Scientist: A tyrosine stands out on a helix of our target, a carrier domain-containing protein from Nocardia, with a lysine a turn away and a largely hydrophobic loop nearby. The binder is an antibody Fv.

The target sequence is MRDFELDDLSRLYRACEGADVDLTDKTLDEPFAELGLDSLATIELAERIQREWHVRIPMLLPNETVEILRTPRLALQYVNKLLAAAHEQQ

The starting design is VH: QVQLQESGPGLVKPSQTLSLTCSFSGFAGYLIDFPVGWIRQPSGKGLEWLAHIDEEDETSYNPSLKSRLTISKDTSKNQVSLKITSVTAADTAVYFCARDLMGPPIFLSWGQGTLVTVSS VL: DIQMTQSTSSLSASVGDRVTITCRASQSIKEDLNWYQQKPGKAVKLLIYWADVRPSGVPSRFSGSGSGTDYTLTISSLQQEDFATYFCQQGKSLSVTFGQGTKLEIK

Computed backbone of the complex, before any changes:
Amino acid sequence: MRDFELDDLSRLYRACEGADVDLTDKTLDEPFAELGLDSLATIELAERIQREWHVRIPMLLPNETVEILRTPRLALQYVNKLLAAAHEQQ
Amino acid sequence: QVQLQESGPGLVKPSQTLSLTCSFSGFAGYLIDFPVGWIRQPSGKGLEWLAHIDEEDETSYNPSLKSRLTISKDTSKNQVSLKITSVTAADTAVYFCARDLMGPPIFLSWGQGTLVTVSS
Amino acid sequence: DIQMTQSTSSLSASVGDRVTITCRASQSIKEDLNWYQQKPGKAVKLLIYWADVRPSGVPSRFSGSGSGTDYTLTISSLQQEDFATYFCQQGKSLSVTFGQGTKLEIK
Repeated sequence: MRDFELDDLSRLYRACEGADVDLTDKTLDEPFAELGLDSLATIELAERIQREWHVRIPMLLPNETVEILRTPRLALQYVNKLLAAAHEQQ
Repeated sequence: QVQLQESGPGLVKPSQTLSLTCSFSGFAGYLIDFPVGWIRQPSGKGLEWLAHIDEEDETSYNPSLKSRLTISKDTSKNQVSLKITSVTAADTAVYFCARDLMGPPIFLSWGQGTLVTVSS
Repeated sequence: DIQMTQSTSSLSASVGDRVTITCRASQSIKEDLNWYQQKPGKAVKLLIYWADVRPSGVPSRFSGSGSGTDYTLTISSLQQEDFATYFCQQGKSLSVTFGQGTKLEIK
């Protein structure tokens, strides 16, 4: 499985309620809350990533999910750590 | 939010099996849907990781102790247990359980610890 | 196993001081480095994860930095409640290891 990249994240983000920009290197450290996603939309983003990339993202406690995915940079880091962990177990 | 509480025997004789339980509260339901680890701290020493069980029940163990350790989960009771066989004085420590939120070992929430003394 | 070394076991400082605590890994851990605070009678608290990420609820005076093998925890203005022992922990390996701890004492 190839790395999860900013273009992948941008496409999934744009499918979420409230999203209205393309993610760029300039937005990497902007909180998704400042990029139009409320907590529910951030859970939607998590669900879309989990489905398409076959990773498990903890969503039992929504505030923690929002924390894990607070910015595009954190989301990229987290998903790629999950992908790397899954690869090592194969 | 999620609360963890260790329970254990306090005192164990050498050669016996030490059994510890971590109980979880502060969320709806009785299912543990997150990874859990056990860490210990001998008096005046640092932290030593012992074992980890993830949300898919895959286990990992400290290689130096692996032959003596068993971690298990009882989701109906919201409990994770650790057993350590053939204990010696070197197993005297405060034992902590901790919740790993993100799958990679990041211990977000810890219990307060329970002291176990191995003595004749 | 990846060994984590905190070369300073005890550090004395005054309220208001800027304090740094260091941690070195025996090999690159690619920022998979966490910091914890331990106080007597209290649960251990996560302060920093992935070298420099502060969870919500942790005071902004705590920050982390570093890369490769060398990492630091900084307290920008030490408060009375910051008396504690601080541990680093690597999460790169499935075999988790901790530093030995640095005890922070007030002068």

How do they meet?

Colleague: All structures and outcomes here are predictions, untested by experiment. Numbering runs sequentially along each chain; H: and L: mark the binder's heavy and light chains, and target residues have no prefix.

That tyrosine, Tyr78, lies against H:Met102 and L:Trp50, while Lys81 pairs with L:Asp32. In the loop, Arg56 forms salt bridges with H:Asp33 and H:Glu55, and Leu61 meets H:Val2. Just beyond it, Glu64 pairs with H:Arg99.

Scientist: The first trial is H:D33Y + H:P104S + L:Y49I. Besides its salt bridge, H:Asp33 rests on Leu60, while H:Pro104 grazes Lys81 and L:Tyr49 grazes Glu67. What happens?

Colleague: The model makes this far less likely to bind than the start. It finds no reliable placement for the binder, so the contacts cannot tell us which change is responsible.

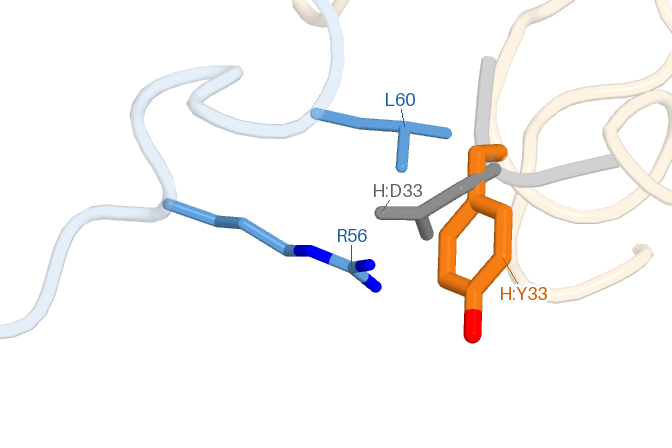
H:D33Y beside Arg56 and Leu60, with the old side chain gray, the new one orange and target residues blue. Throughout, dashed lines are the polar contacts of just the one model drawn; the text follows the consensus of the predictions, so the two can differ.

Scientist: What about H:E55D + H:L101V + L:S93E? H:Glu55 pairs with Arg56, H:Leu101 sits against Pro58 and Ile68, and L:Ser93 has no lasting contact.

Colleague: This is more likely to bind, by the model, and becomes the best design so far. H:Asp55 keeps the salt bridge, touches Pro58 and Met59, and hydrogen-bonds to the Met59 backbone. H:Val101 meets Leu60, Ile68 and Tyr78. Elsewhere, L:Tyr49 gains a hydrogen bond to the Glu67 backbone and H:Asp33 loses its salt bridge. The shorter side chains may allow a closer fit, though no change is isolated.

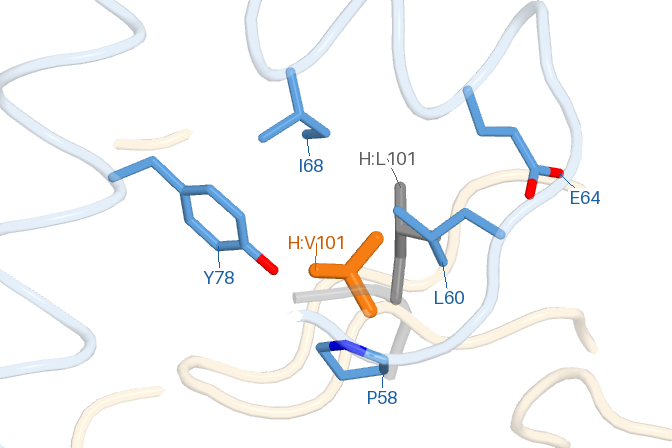
H:L101V among Pro58, Leu60, Glu64, Ile68 and Tyr78.

Scientist: On that design, take H:E56Q + L:V53I + L:P55D. H:Glu56 forms a salt bridge with Arg56, L:Val53 leans on Leu74, and L:Pro55 skims Glu67 and Arg70.

Colleague: Predicted binding becomes far less likely, and no trustworthy arrangement emerges. Removing a charge beside Arg56 or adding an acid near Glu67 could hurt, but both are guesses.

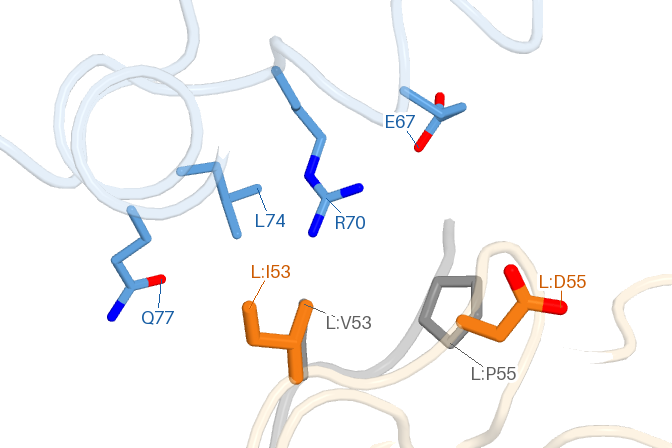
L:V53I + L:P55D near Glu67, Arg70, Leu74 and Gln77.

Scientist: And H:G103W alone? This glycine in CDR-H3, the third heavy-chain binding loop, only brushes Tyr78 and Leu82.

Colleague: By the model, it is far more likely to bind, so the change is carried forward. The tryptophan itself makes no persistent target contact. H:Phe34, however, now settles on Met59, Leu60 and Leu61, while some CDR-H3 contacts lapse. Replacing a flexible glycine may reshape the binder's loops, an indirect effect the contacts cannot confirm.

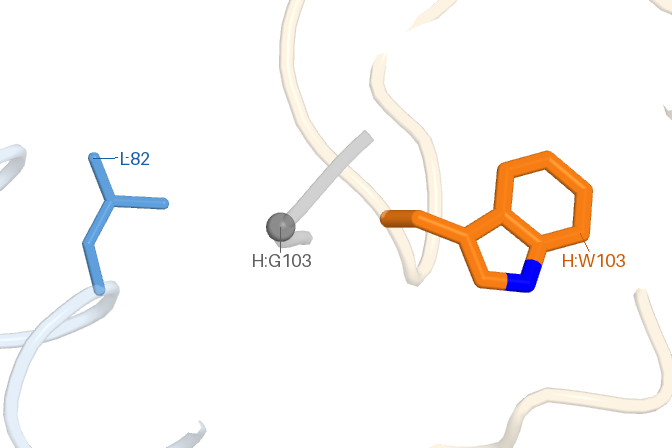
H:G103W with Leu82 of the target.

Scientist: Next is H:F34V + H:D55E + L:P55L. H:Phe34 covers Met59 through Leu61, H:Asp55 holds Arg56, Pro58 and Met59, and L:Pro55 is at the edge of Glu67 and Arg70.

Colleague: The model rates it less likely to bind than the best design so far. H:Val34 hardly reaches Met59, H:Glu55 keeps only the salt bridge, and L:Leu55 rests on Glu67. H:Val101 also loses contact with Ile68 and its hydrogen bond to Tyr78. A looser hold on the target loop is a plausible cause.

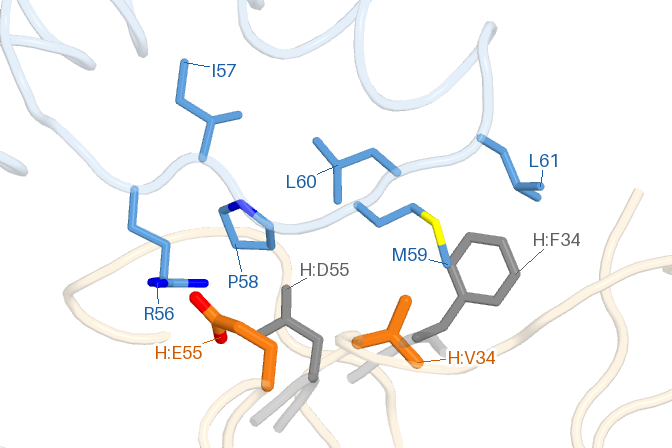
H:D55E + H:F34V along the target loop from Arg56 to Leu61.

Scientist: How does H:M102L fare? The methionine lies against Tyr78 and Lys81.

Colleague: Binding is far less likely in the prediction. Leucine keeps both neighbours and adds Leu82, while H:Phe34 loses Leu60, which hardly explains so large a drop. Perhaps the flexible, unbranched methionine fits this helix in a way leucine cannot.

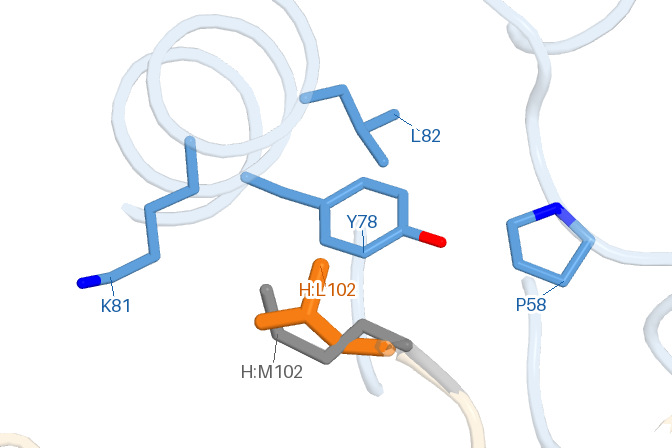
H:M102L with Pro58, Tyr78, Lys81 and Leu82.

Scientist: Consider H:I106F + L:D32G + L:P55Y. H:Ile106 just reaches Ile68, L:Asp32 pairs with Lys81, and L:Pro55 still skims Glu67 and Arg70.

Colleague: That design comes out far less likely to bind, by the model. H:Phe106 stays marginal and L:Tyr55 lies on Glu67, but glycine gives up the salt bridge. H:Phe34 slips off Met59 and Leu60, though H:Pro104 gains Tyr78 and Lys81. The lost charge pair and loop contacts may both contribute.

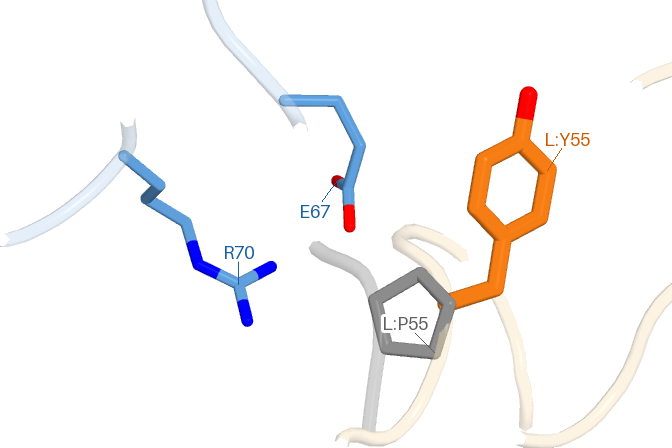
L:P55Y beside Glu67 and Arg70.

Scientist: What does L:W50Y do? This CDR-L2 tryptophan spans Ile68, Leu74, Gln77, Tyr78 and Lys81.

Colleague: It leaves the design far less likely to bind, according to the model. Tyrosine reaches only Leu74 and Gln77. Being aromatic seems insufficient here, probably because it takes tryptophan's broad double ring to stretch from Ile68 to Tyr78 and Lys81.

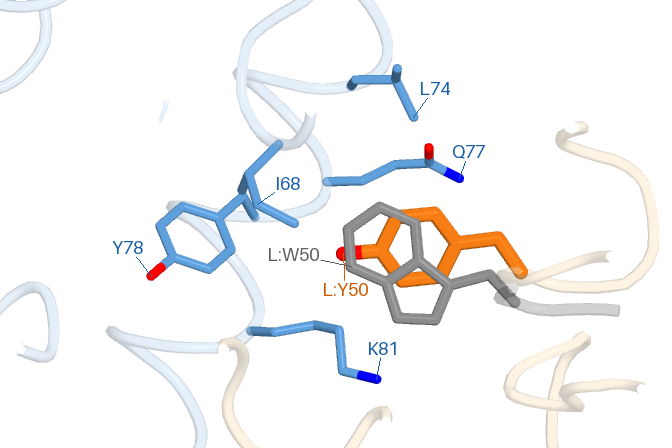
L:W50Y against Ile68, Leu74, Gln77, Tyr78 and Lys81.

Scientist: And next door, L:Y49H? This framework tyrosine touches Glu67 and Ile68, hydrogen-bonding to both the side chain and backbone of Glu67.

Colleague: The modelled chance of binding falls sharply. Histidine merely grazes Leu74, L:Trp50 loses Ile68, and H:Phe34 and H:Asp55 no longer lie against Met59. New contacts at Lys81 do not compensate. The shorter ring probably cannot reach where the tyrosine hydroxyl does.

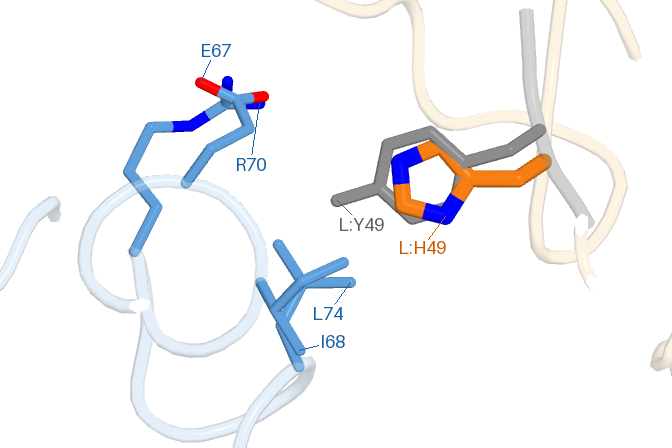
L:Y49H near Glu67, Ile68, Arg70 and Leu74.

Scientist: Back in CDR-H3, what about H:D100P? The aspartate has only a glancing contact with Leu60.

Colleague: The model finds it more likely to bind, making this the best design so far. Proline touches Leu60 just as lightly, but H:Phe24 now meets Leu61. Stiffening the loop may help, as may removing a charge near a hydrophobic patch.

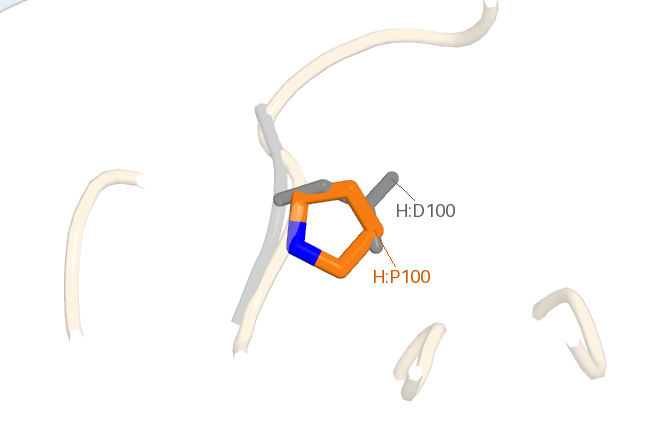
H:D100P, with no target residue close enough to draw.

Scientist: Now H:F34V comes by itself, replacing the ring over Met59, Leu60 and Leu61. What is the result?

Colleague: It is about as likely to bind, by the model, and the phenylalanine stays. Valine keeps Met59, while H:Ile32 takes up Leu61 as H:Phe24 and H:Phe27 leave it. Neighbours can apparently share this job. That casts suspicion on the other changes in the earlier H:F34V combination, although the background now includes H:Pro100.

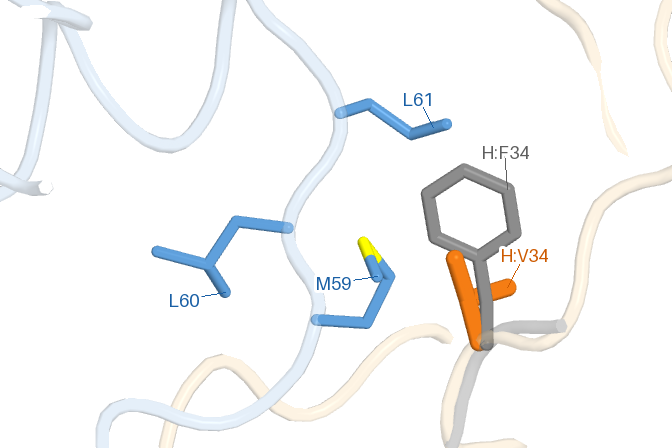
H:F34V beside Met59, Leu60 and Leu61.

Scientist: What of H:T59K, where the CDR-H2 threonine has no regular contact with the target?

Colleague: The predicted likelihood of binding is essentially unchanged, and the change is not kept. Lysine finds no steady partner either, so this position probably lies outside the interface.

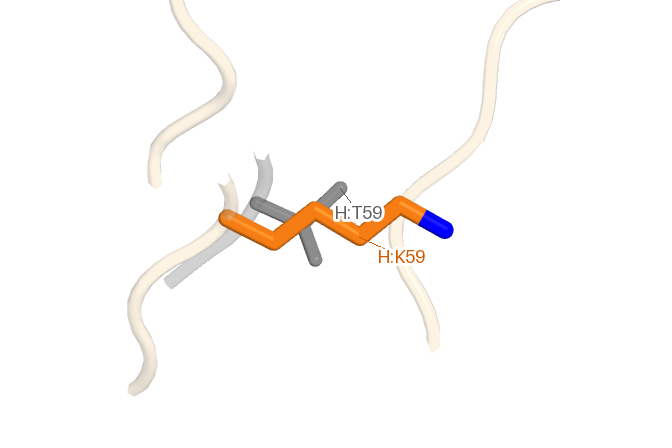
H:T59K, with no target residue near enough to show.

Scientist: Then take H:L31I + H:D33E + L:P55L. H:Leu31 has no stable contact, H:Asp33 now just brushes Met59, and L:Pro55 lightly touches Glu67 and Arg70.

Colleague: The model puts it about level with the best design so far, which stands. H:Ile31 and H:Glu33 behave like their predecessors, L:Leu55 rests on Glu67, and L:Ser56 gains a hydrogen bond there. These positions seem to tolerate mild changes. That leaves H:D55E as the likeliest, though unproven, cause of the earlier drop with H:F34V and L:P55L.

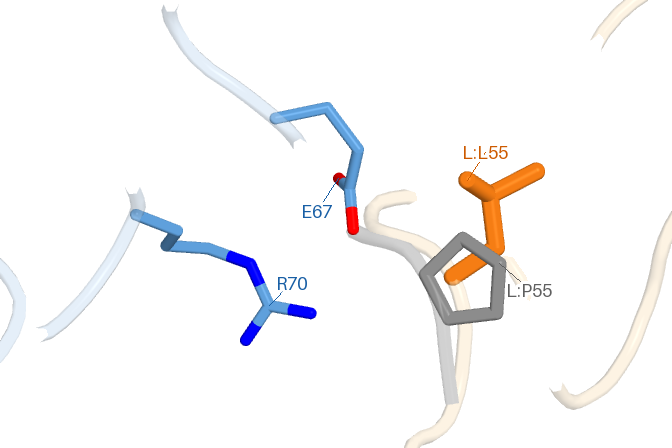
L:P55L next to Glu67 and Arg70.

Scientist: How about H:D55Q + L:D32E + L:Y49R? H:Asp55 engages Arg56, Pro58 and Met59, L:Asp32 pairs with Lys81, and L:Tyr49 holds Glu67 and Ile68.

Colleague: Together they make binding far less likely in the model. L:Glu32 preserves its salt bridge. H:Gln55 still touches Pro58 and Met59 and bonds to the Ile57 backbone, but loses the Arg56 pairing. L:Arg49 keeps only Ile68, and L:Trp50 loses Ile68 and Leu74. I suspect the losses at H:Asp55 and L:Tyr49, the latter echoing the histidine trial.

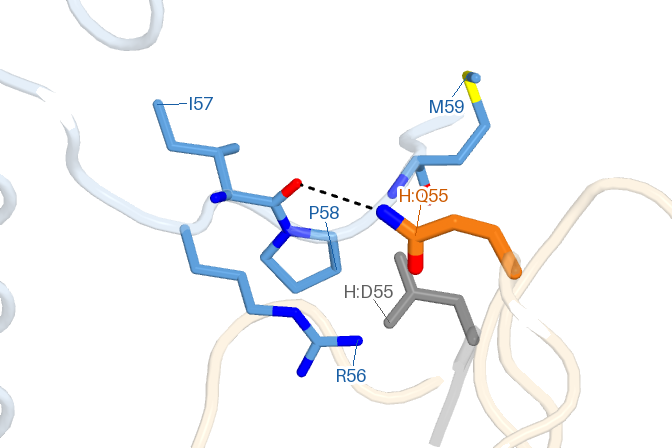
H:D55Q with Arg56, Ile57, Pro58 and Met59.

Scientist: And H:F34I + H:D55M + L:P55K? H:Phe34 and H:Asp55 share the target loop between Arg56 and Leu61, while L:Pro55 borders Glu67 and Arg70.

Colleague: This variant is predicted to be far less likely to bind. H:Ile34 has no lasting contact, and H:Met55 lies against Arg56 without a salt bridge or the Met59 hydrogen bond. L:Lys55 touches Glu67 but forms no charge pair. Giving up so much of the loop probably accounts for the result.

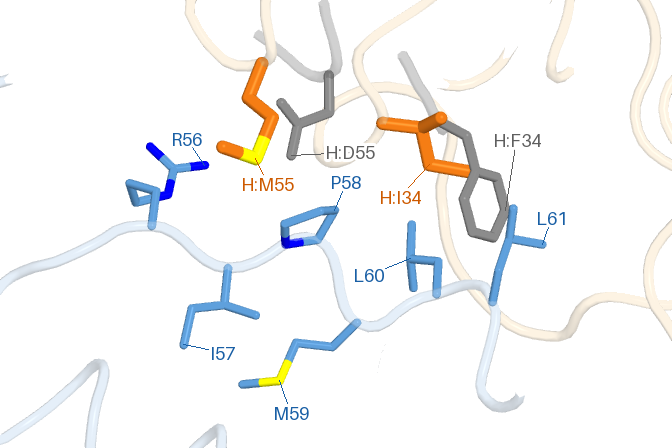
H:D55M + H:F34I facing target residues Arg56 through Leu61.

Scientist: What happens with H:E56S + H:M102D + L:W50I? H:Glu56 pairs with Arg56, H:Met102 covers Tyr78, Lys81 and Leu82, and L:Trp50 spans Ile68 and the helix face around Tyr78.

Colleague: By the model, binding is far less likely. H:Ser56 and L:Ile50 lose steady contact, and H:Asp102 abandons the helix to pair with Arg56. Stripping the hydrophobic cover from Tyr78 is a likely reason, consistent with the single changes at H:Met102 and L:Trp50.

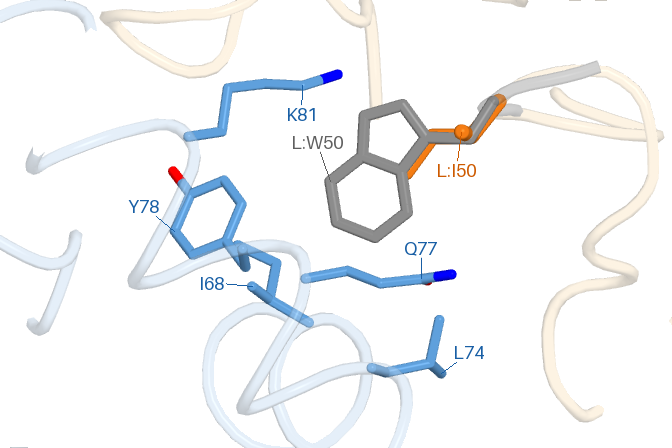
L:W50I with Ile68, Leu74, Gln77, Tyr78 and Lys81.

Scientist: Which design is best overall?

Colleague: The one carrying H:E55D + H:D100P + H:L101V + H:G103W + L:S93E. Its interface is confidently predicted, and the model rates it far more likely to bind than the start.

Its sequence is VH: QVQLQESGPGLVKPSQTLSLTCSFSGFAGYLIDFPVGWIRQPSGKGLEWLAHIDDEDETSYNPSLKSRLTISKDTSKNQVSLKITSVTAADTAVYFCARPVMWPPIFLSWGQGTLVTVSS VL: DIQMTQSTSSLSASVGDRVTITCRASQSIKEDLNWYQQKPGKAVKLLIYWADVRPSGVPSRFSGSGSGTDYTLTISSLQQEDFATYFCQQGKELSVTFGQGTKLEIK

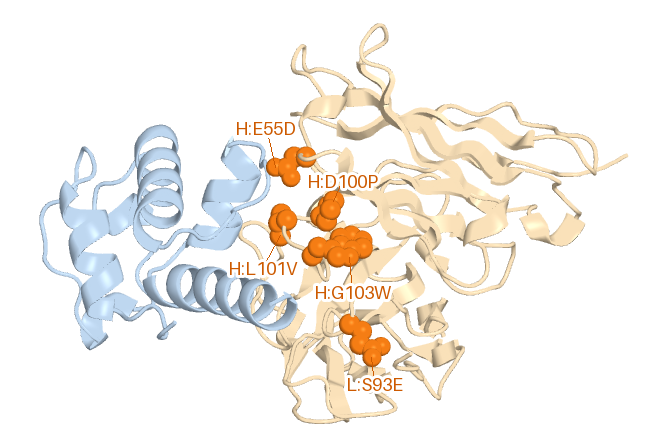
The whole final complex, with the target pale blue, the binder pale orange and side chains that differ from the start as orange spheres.

Scientist: So what does this target want from a binder?

Colleague: The predictions favor broad hydrophobic cover around Tyr78, from the large ring of L:Trp50 and the flexible chain of H:Met102, with L:Tyr49 hydrogen-bonding to Glu67. Even a similar side chain is costly at each of these positions.

They also favor complementary charges: H:Asp55 and H:Glu56 at Arg56, and L:Asp32 at Lys81, though that evidence comes from combined changes. H:Arg99 pairs with Glu64 but is never varied. Met59 through Leu61 suit hydrophobic partners such as H:Phe34 and H:Val101, with some freedom at the former. H:Trp103 and H:Pro100 help with little direct contact, perhaps by shaping CDR-H3.

The predictions argue against shrinking the light-chain aromatics, replacing the methionine or neutralizing the acids that face Arg56 and Lys81.